# Designing an antibody Fv against RadC

The target is the DNA repair protein RadC from Alcaligenaceae, possibly a single domain of it.

Target sequence: MNRPAVVRDFCISLLSHEVVEKCLLLLVNTRHQLIHHEEASRGTLNQTAVYPREIAATALRHNAWGVILAHNHPSGLAQPSLADIQLTQQLRRGLALLDIRLVDHIIVAGATAISLAELGKL

Starting Fv, numbered sequentially along each chain: VH: EVQLVQSGAEVKKPGESLKISCKGSGYTFTDYSIGWVRQMPGKGLEWMGFIDPYNSETNYAPSFQGQVTISADKSISTAYLQWSSLKASDTAMYYCARGYTRLFPGLLGSWGQGTLVTVSS VL: DIQMTQSPSSLSASVGDRVTITCRASQSIDKFLAWYQQKPGKAPKLLIYAASTLQSGVPSRFSGSGSGTDFTLTISSLQPEDFATYYCQQVYTSPYTFGQGTKVEIK

Structure prediction before any mutation:
Amino acid sequence: MNRPAVVRDFCISLLSHEVVEKCLLLLVNTRHQLIHHEEASRGTLNQTAVYPREIAATALRHNAWGVILAHNHPSGLAQPSLADIQLTQQLRRGLALLDIRLVDHIIVAGATAISLAELGKL
Amino acid sequence: EVQLVQSGAEVKKPGESLKISCKGSGYTFTDYSIGWVRQMPGKGLEWMGFIDPYNSETNYAPSFQGQVTISADKSISTAYLQWSSLKASDTAMYYCARGYTRLFPGLLGSWGQGTLVTVSS
Amino acid sequence: DIQMTQSPSSLSASVGDRVTITCRASQSIDKFLAWYQQKPGKAPKLLIYAASTLQSGVPSRFSGSGSGTDFTLTISSLQPEDFATYYCQQVYTSPYTFGQGTKVEIK
Repeated sequence: MNRPAVVRDFCISLLSHEVVEKCLLLLVNTRHQLIHHEEASRGTLNQTAVYPREIAATALRHNAWGVILAHNHPSGLAQPSLADIQLTQQLRRGLALLDIRLVDHIIVAGATAISLAELGKL
Repeated sequence: EVQLVQSGAEVKKPGESLKISCKGSGYTFTDYSIGWVRQMPGKGLEWMGFIDPYNSETNYAPSFQGQVTISADKSISTAYLQWSSLKASDTAMYYCARGYTRLFPGLLGSWGQGTLVTVSS
Repeated sequence: DIQMTQSPSSLSASVGDRVTITCRASQSIDKFLAWYQQKPGKAPKLLIYAASTLQSGVPSRFSGSGSGTDFTLTISSLQPEDFATYYCQQVYTSPYTFGQGTKVEIK
């Protein structure tokens, strides 16, 4: 079992039963070990609810090397929206200015999850 | 396959030192943490701590901090648990286990067969 | 430290019975819970992680549920090979503590 599959399984466990959109922030060190996690937003996910500066502040407080972002689609459709992709690219560029890596963005829909990194949308 | 092979059973007297080993194979040793778990006779599992073999960083449960030393020699893919002065209360089975994933070092995947340590006068 | 309390400490059941083991954390651990099976004379083995995800090769009669502080391991139809001691473990924060175990004896 490879590491990406287990990360997706964990995200499914945390998000699959949420009836509203919920965004989780997972902070990792250079060894990709989880050092902190928290809810980044609850409710309808949009660019105004997830700011690179707030993510960066949290990452800096915990001395994180990297960030994994995860959120659910209550609709049951795992396919990333254009807004999801634009948010991801905006976050990646913003975090990169501070030498913080956006490692992945995981989208959970029901019992499935997709990785934007694996789709080349990161 | 991933294998963790531990050193053989030990019979020791109080006050003696001891270093037991856990050799990993079938994977890149420095990619995963190694945890140690104590099981006293007839008792449950107790998490003792882990080591990241890449940089030798350790994390100990408070009750084991200062009581044992966890170390690794990555050149031979081996982790160690050692005591400078054994007590009779150290009599137990000791397991090493590899982190299931890099992300969750407390989550234990593959386990060694255990090393029985008996400390008696 | 987060204490993990299992119930019952032991149980006796017949082949085919539905067996339920509970685990309670002293504070919320979200879904950061694992279950292990240990047969006599053997090392533990991972059954379930993330509270409800079965490890590869684990029979489907095993299931896990719960979130926060209360978790359950269920064996839907007990088999002779399920005679073992079962442990929960929180993997939320160090020290990654185990429950005290539940011994399942098959009558």

Every structure here is predicted, and every shift in binding comes from a model's assessment of those structures, not from measurement.

## Aromatic side chains of the light chain

What happens if we make the light-chain changes L:Y49F and L:Y92H? Predicted binding is greatly reduced. In the parent, framework residue L:Y49 lies against V6 and hydrogen-bonds to D9 on a target helix, while L:Y92 in CDR-L3 rests on H37 (unprefixed residues are the target's). Phenylalanine lacks the hydroxyl for that bond, a plausible cost. The variant cannot be placed reliably, however, and either change could be responsible.

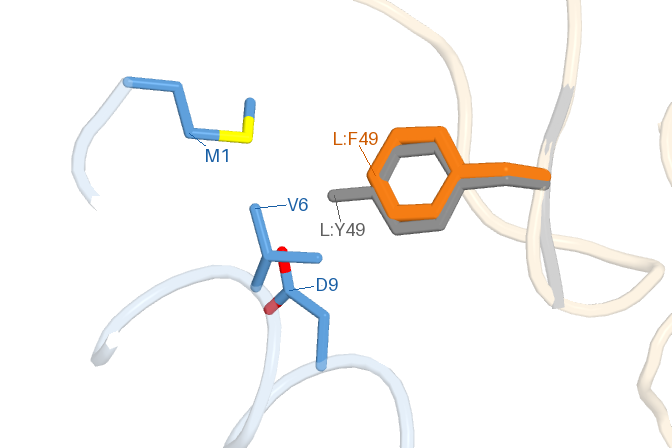
L:Y49F overlaid on the parent's pose near M1, V6 and D9, with the old side chain gray, the new one orange and target residues blue. In every panel, a dashed line is a polar contact in that particular model; only those that persist from model to model count as bonds in the text.

How does the same parent respond to the heavy-chain changes H:Y54R and H:R102K, together with L:F32Y and L:A50Y? It is predicted to bind far more weakly. H:Y54 lay against R31, so arginine there would bring like charges together, and lysine keeps the positive charge that H:R102 already held near R31. L:F32 nestled among F10, L14, L34 and H37, and L:A50 sat against F10. Larger side chains may crowd both spots, though the model offers no dependable pose to check.

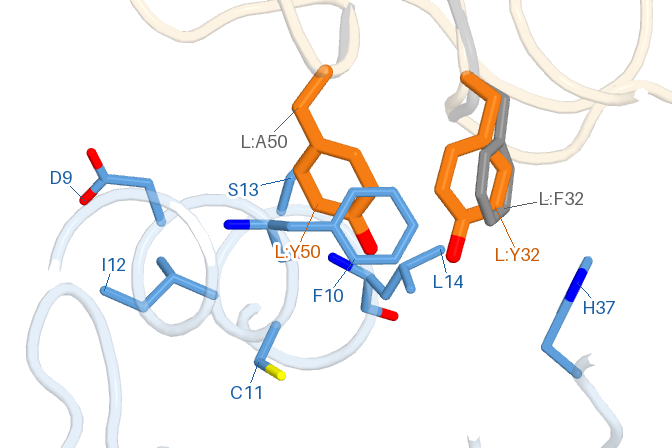
L:F32Y and L:A50Y overlaid on the parent's pose, with target residues including F10, S13, L14 and H37.

What about H:T30M with L:Y49Q? The pair is computed to be strongly unfavorable, and the binding geometry becomes uncertain. H:T30 in CDR-H1 bonded to R31 through its backbone, which methionine could in principle still do. Glutamine can donate a hydrogen bond but has no ring to lay over V6, so the loss of L:Y49 is a reasonable suspect.

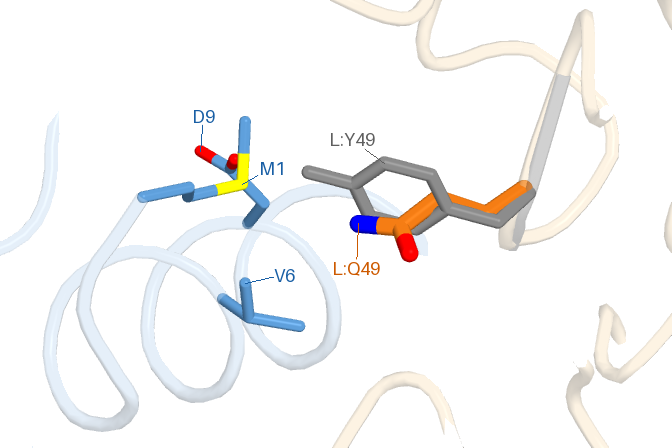
L:Y49Q overlaid on the parent's pose beside M1, V6 and D9.

## The heavy-chain loops around R31

Suppose we combine H:D31A, H:Y100V, H:R102K and L:D30L? Predicted binding is much weaker, with no trustworthy pose. In the parent, H:D31 only grazed R31, H:Y100 in CDR-H3 covered V6, and L:D30 in CDR-L1 hydrogen-bonded to H37. This step removes an acid near R31, shrinks a ring to a short branch and puts a nonpolar group where a hydrogen bond was. Any of these might contribute.

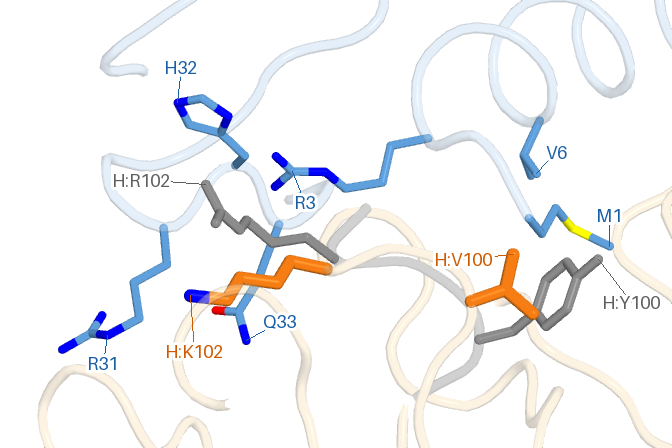
H:R102K and H:Y100V, with target residues including R3, V6, R31 and H32.

Where do H:Y54K, H:R102P, H:F104W and L:Y92F take us? They give much weaker predicted binding, and again the complex is poorly defined. Proline removes a positive charge near R31 but constrains the CDR-H3 backbone, right beside the backbone hydrogen bond between H:L103 and L34. Lysine meanwhile adds a positive charge by R31, and tryptophan may be too bulky for the place H:F104 held between F10 and L34. L:Y92F keeps the ring that met H37.

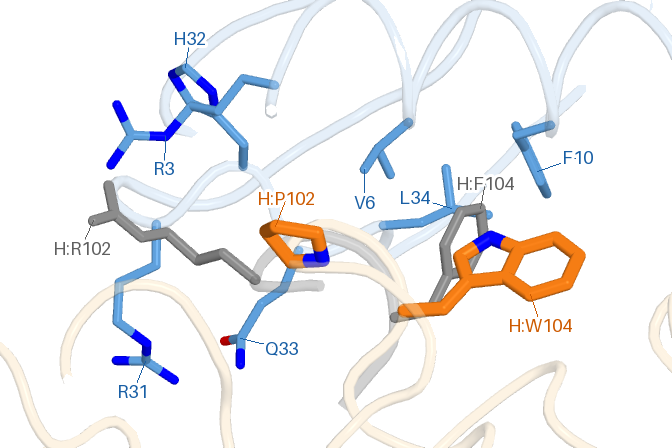
H:F104W and H:R102P, with target residues including V6, F10, R31 and L34.

What would you expect from H:F50E, H:D52G, L:S52R and L:S56F? This set is computed to be highly unfavorable. H:F50 merely brushed Q33, L:S52 brushed S13, and L:S56 had no consistent partner. H:D52 in CDR-H2, by contrast, formed a salt bridge with R31, which glycine cannot supply. That is the clearest chemical loss, but without a reliable pose it remains an inference.

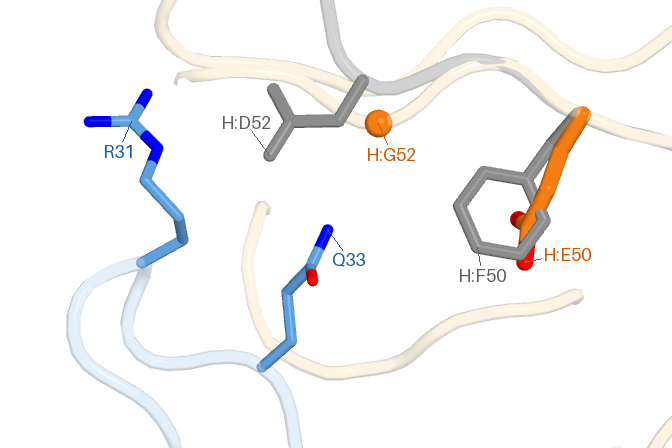
H:D52G and H:F50E overlaid on the parent's pose beside R31 and Q33.

## CDR-H3 and CDR-L1 around F10 and L34

How do H:L103M and L:D30T fare? The design is predicted to bind far more tightly, and it becomes the parent. Methionine keeps leucine's contacts with V7 and L34 and the backbone hydrogen bond to L34, while also reaching L26 and I68. H:F104 now meets V6 too. L:T30 only skims L14 and H37, without the aspartate's hydrogen bond. A longer, flexible side chain filling a hydrophobic recess is an attractive explanation, although the two changes were not tested apart.

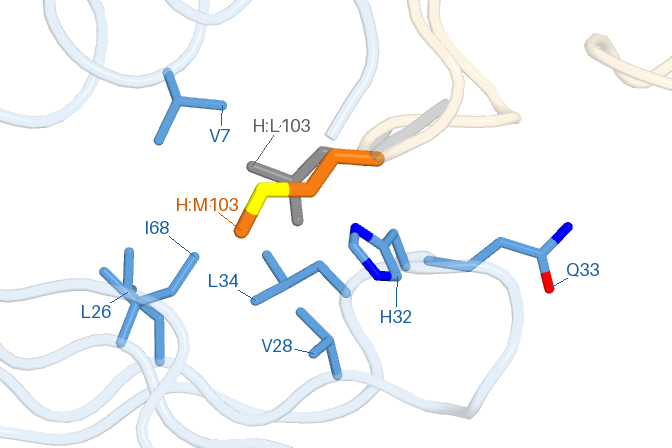
H:L103M, with target residues including V7, L26, L34 and I68.

From this parent, what do H:D52V and H:F104Y do? Predicted binding is sharply reduced, and the model no longer settles on a pose. Valine cannot maintain the salt bridge to R31. Tyrosine brings a hydroxyl to a ring surrounded by V6, F10 and L34, whose side chains offer it no polar partner. Both positions have figured in earlier losses, always alongside other changes.

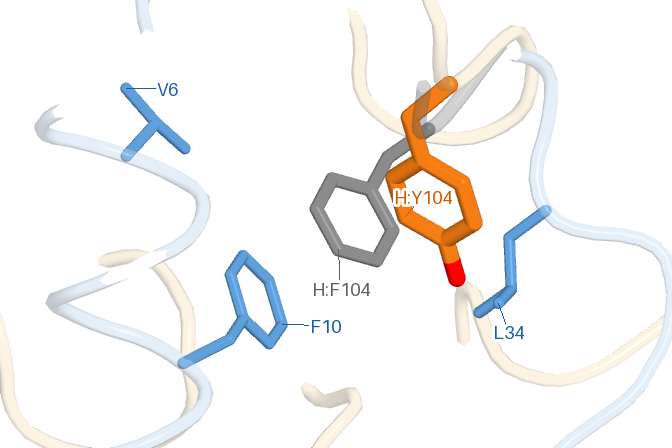
H:F104Y overlaid on the parent's pose among V6, F10 and L34.

Now consider L:T30S with L:F32Y: what follows? Binding is predicted to be far weaker, with the geometry left in doubt. Serine trims a methyl group from a residue that made only glancing contact. Tyrosine adds a hydroxyl to a ring enclosed by F10, L14, L34 and H37. Burying a polar group there seems the likelier cost, and it would fit the earlier step containing L:F32Y.

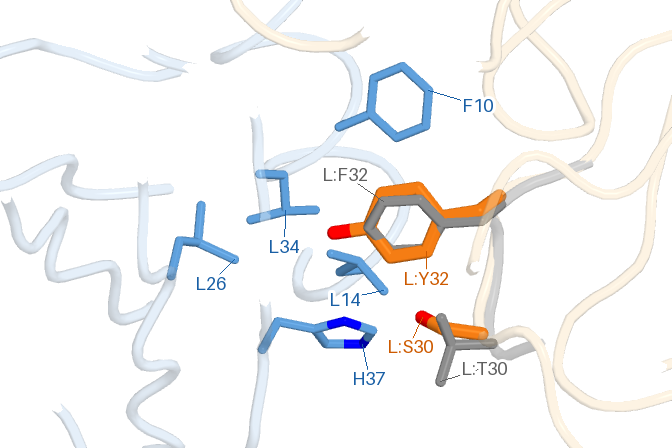
L:F32Y and L:T30S overlaid on the parent's pose, with target residues including F10, L14, L34 and H37.

And if the changes are H:Y100W and L:F32S? They are computed to be very unfavorable and yield no credible arrangement. In this parent, H:Y100 lies against R3 and V6 and hydrogen-bonds to R3, an arrangement tryptophan may disturb. Serine would leave the space of the L:F32 ring largely empty. Taken with the tyrosine variants, this suggests the site wants a ring that is wholly nonpolar.

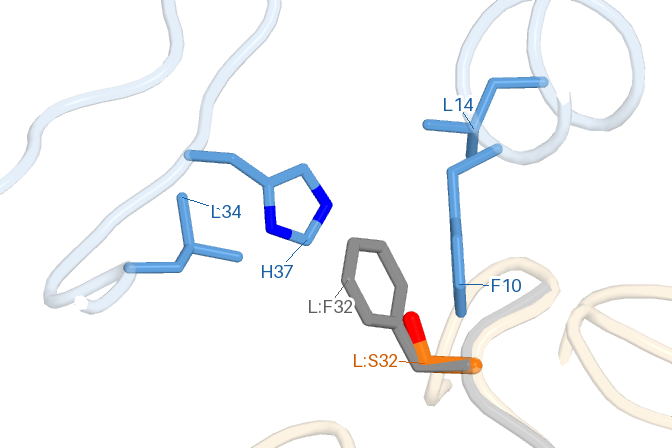
L:F32S overlaid on the parent's pose among F10, L14, L34 and H37.

## The rim of the interface

What comes of L:S52N and L:V91L? Predicted binding is improved, and both changes are carried forward. Asparagine in CDR-L2 hydrogen-bonds to S13, which serine had scarcely reached. Position L:91 remains in marginal contact with F10, while H:L107 loses its packing against that residue. The new hydrogen bond may account for the gain, but a contribution from the leucine cannot be excluded.

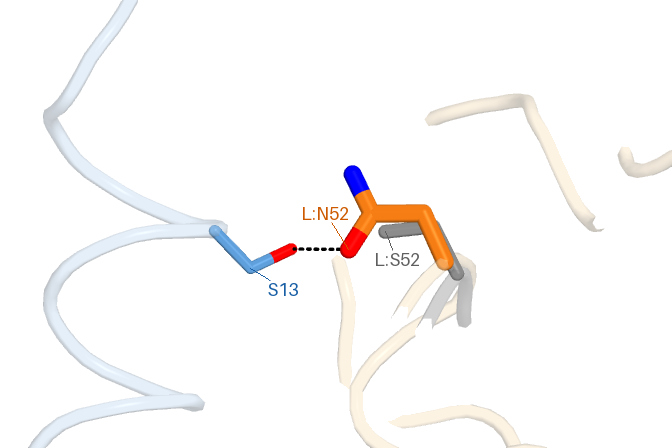
L:S52N beside the target's S13.

How does the updated parent take H:D31H and H:Y54W? It is predicted to bind much more weakly. Histidine loses the aspartate's faint contact with R31, tryptophan still lies against R31, and L:T30 even gains a hydrogen bond to H37. These contacts do not explain so large a drop. Removing negative charge near an arginine may play a part.

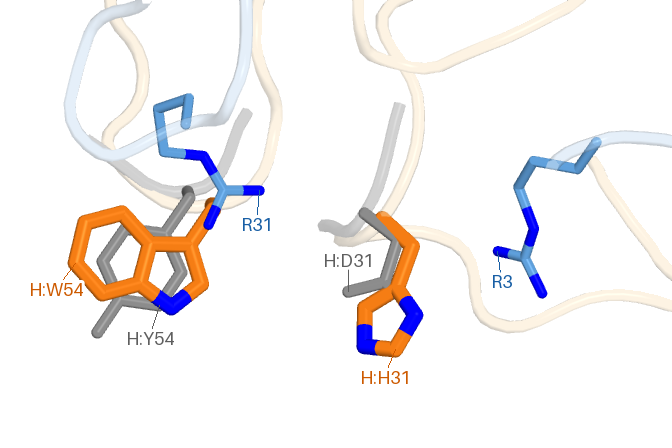
H:Y54W and H:D31H, with the target's R3 and R31.

What is the effect of H:F50Y, H:N55D, H:T101D and H:L107M? Predicted binding is stronger, so this becomes the parent. H:M107 sits against F10, which the leucine only grazed. H:Y50 and H:D55 stay at the fringes of Q33 and R31, respectively, and H:D101 keeps contact with V6 but gives up R3. Elsewhere, H:M103 trades L26 for V28, and L:K31 loses a hydrogen bond to the S13 backbone. Better coverage of F10 could help, as could added negative charge near the arginines, though neither aspartate forms a salt bridge.

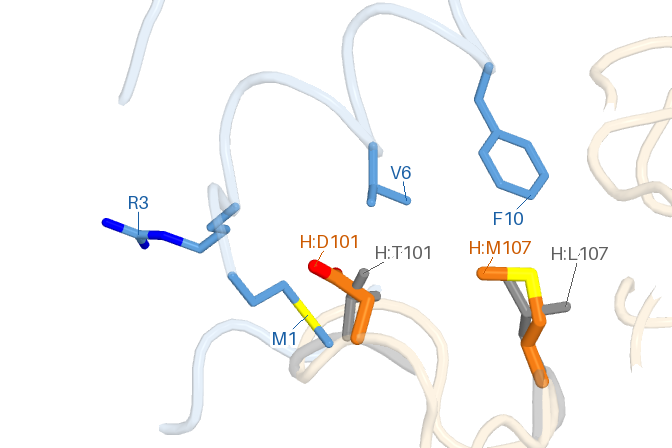
H:T101D and H:L107M, with M1, R3, V6 and F10.

What do you make of H:Y32R with L:Y49N? Predicted binding is heavily reduced, and the pose is unreliable, so the parent stays. H:Y32 had no lasting target contact, although arginine adds positive charge to a loop near R31. L:Y49 lay against V6, D9 and F10 and hydrogen-bonded to D9. Asparagine is probably too short to do both jobs, consistent with the phenylalanine and glutamine variants.

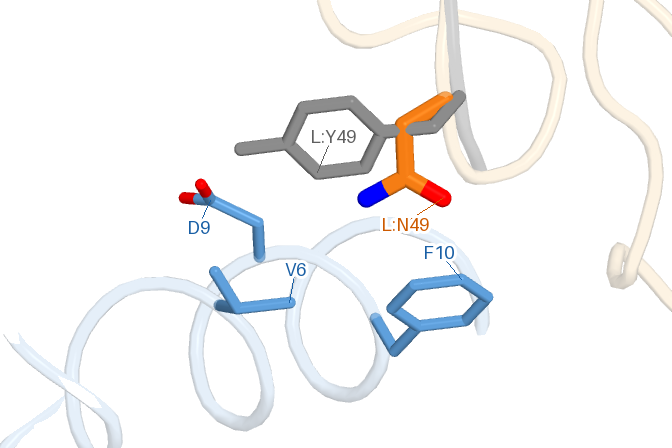
L:Y49N overlaid on the parent's pose near V6, D9 and F10.

## The interface as a whole

The best design carries H:F50Y, H:N55D, H:T101D, H:L103M, H:L107M, L:D30T, L:S52N and L:V91L. It is predicted to bind far more tightly than the starting Fv, with a confidently modelled interface.

Its sequence: VH: EVQLVQSGAEVKKPGESLKISCKGSGYTFTDYSIGWVRQMPGKGLEWMGYIDPYDSETNYAPSFQGQVTISADKSISTAYLQWSSLKASDTAMYYCARGYDRMFPGMLGSWGQGTLVTVSS VL: DIQMTQSPSSLSASVGDRVTITCRASQSITKFLAWYQQKPGKAPKLLIYAANTLQSGVPSRFSGSGSGTDFTLTISSLQPEDFATYYCQQLYTSPYTFGQGTKVEIK

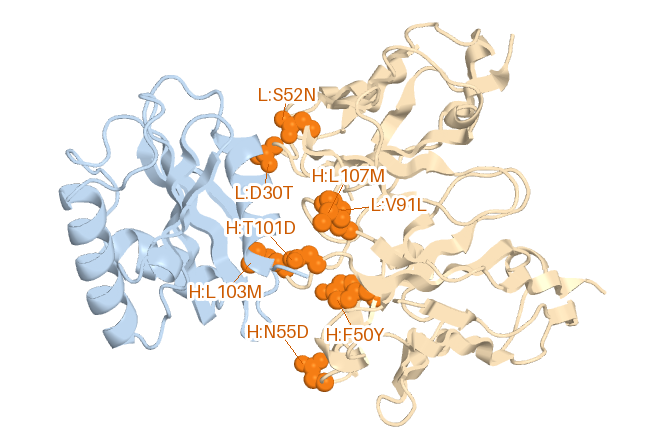
The final complex, with the target pale blue, the binder pale orange and side chains that differ from the start as orange spheres.

So what does this target want? The predictions favor nonpolar coverage of helical V6, V7, F10 and L14 and of loop residue L34. That means phenylalanine at H:104 and L:32, methionine at H:103 reaching toward V28 and I68, and methionine at H:107 against F10. Tyrosines at H:100 and L:92 cover V6 and H37, while a small L:A50 fits beside F10.

Around that core, the predictions favor specific polar partners: H:D52 for R31, with H:Y54 alongside; L:Y49 for D9; L:N52 for S13; and L:T30, which hydrogen-bonds to H37 in the final model. Backbone bonds from H:T30 to R31, H:M103 to L34 and L:A50 to S13 complete the arrangement.

They argue against replacing L:Y49, adding hydroxyls or bulk to the core phenylalanines, shrinking L:F32, and removing acids or adding positive charge near R31. Because every step combined changes, these preferences are inferred from patterns, and none is established for a single residue.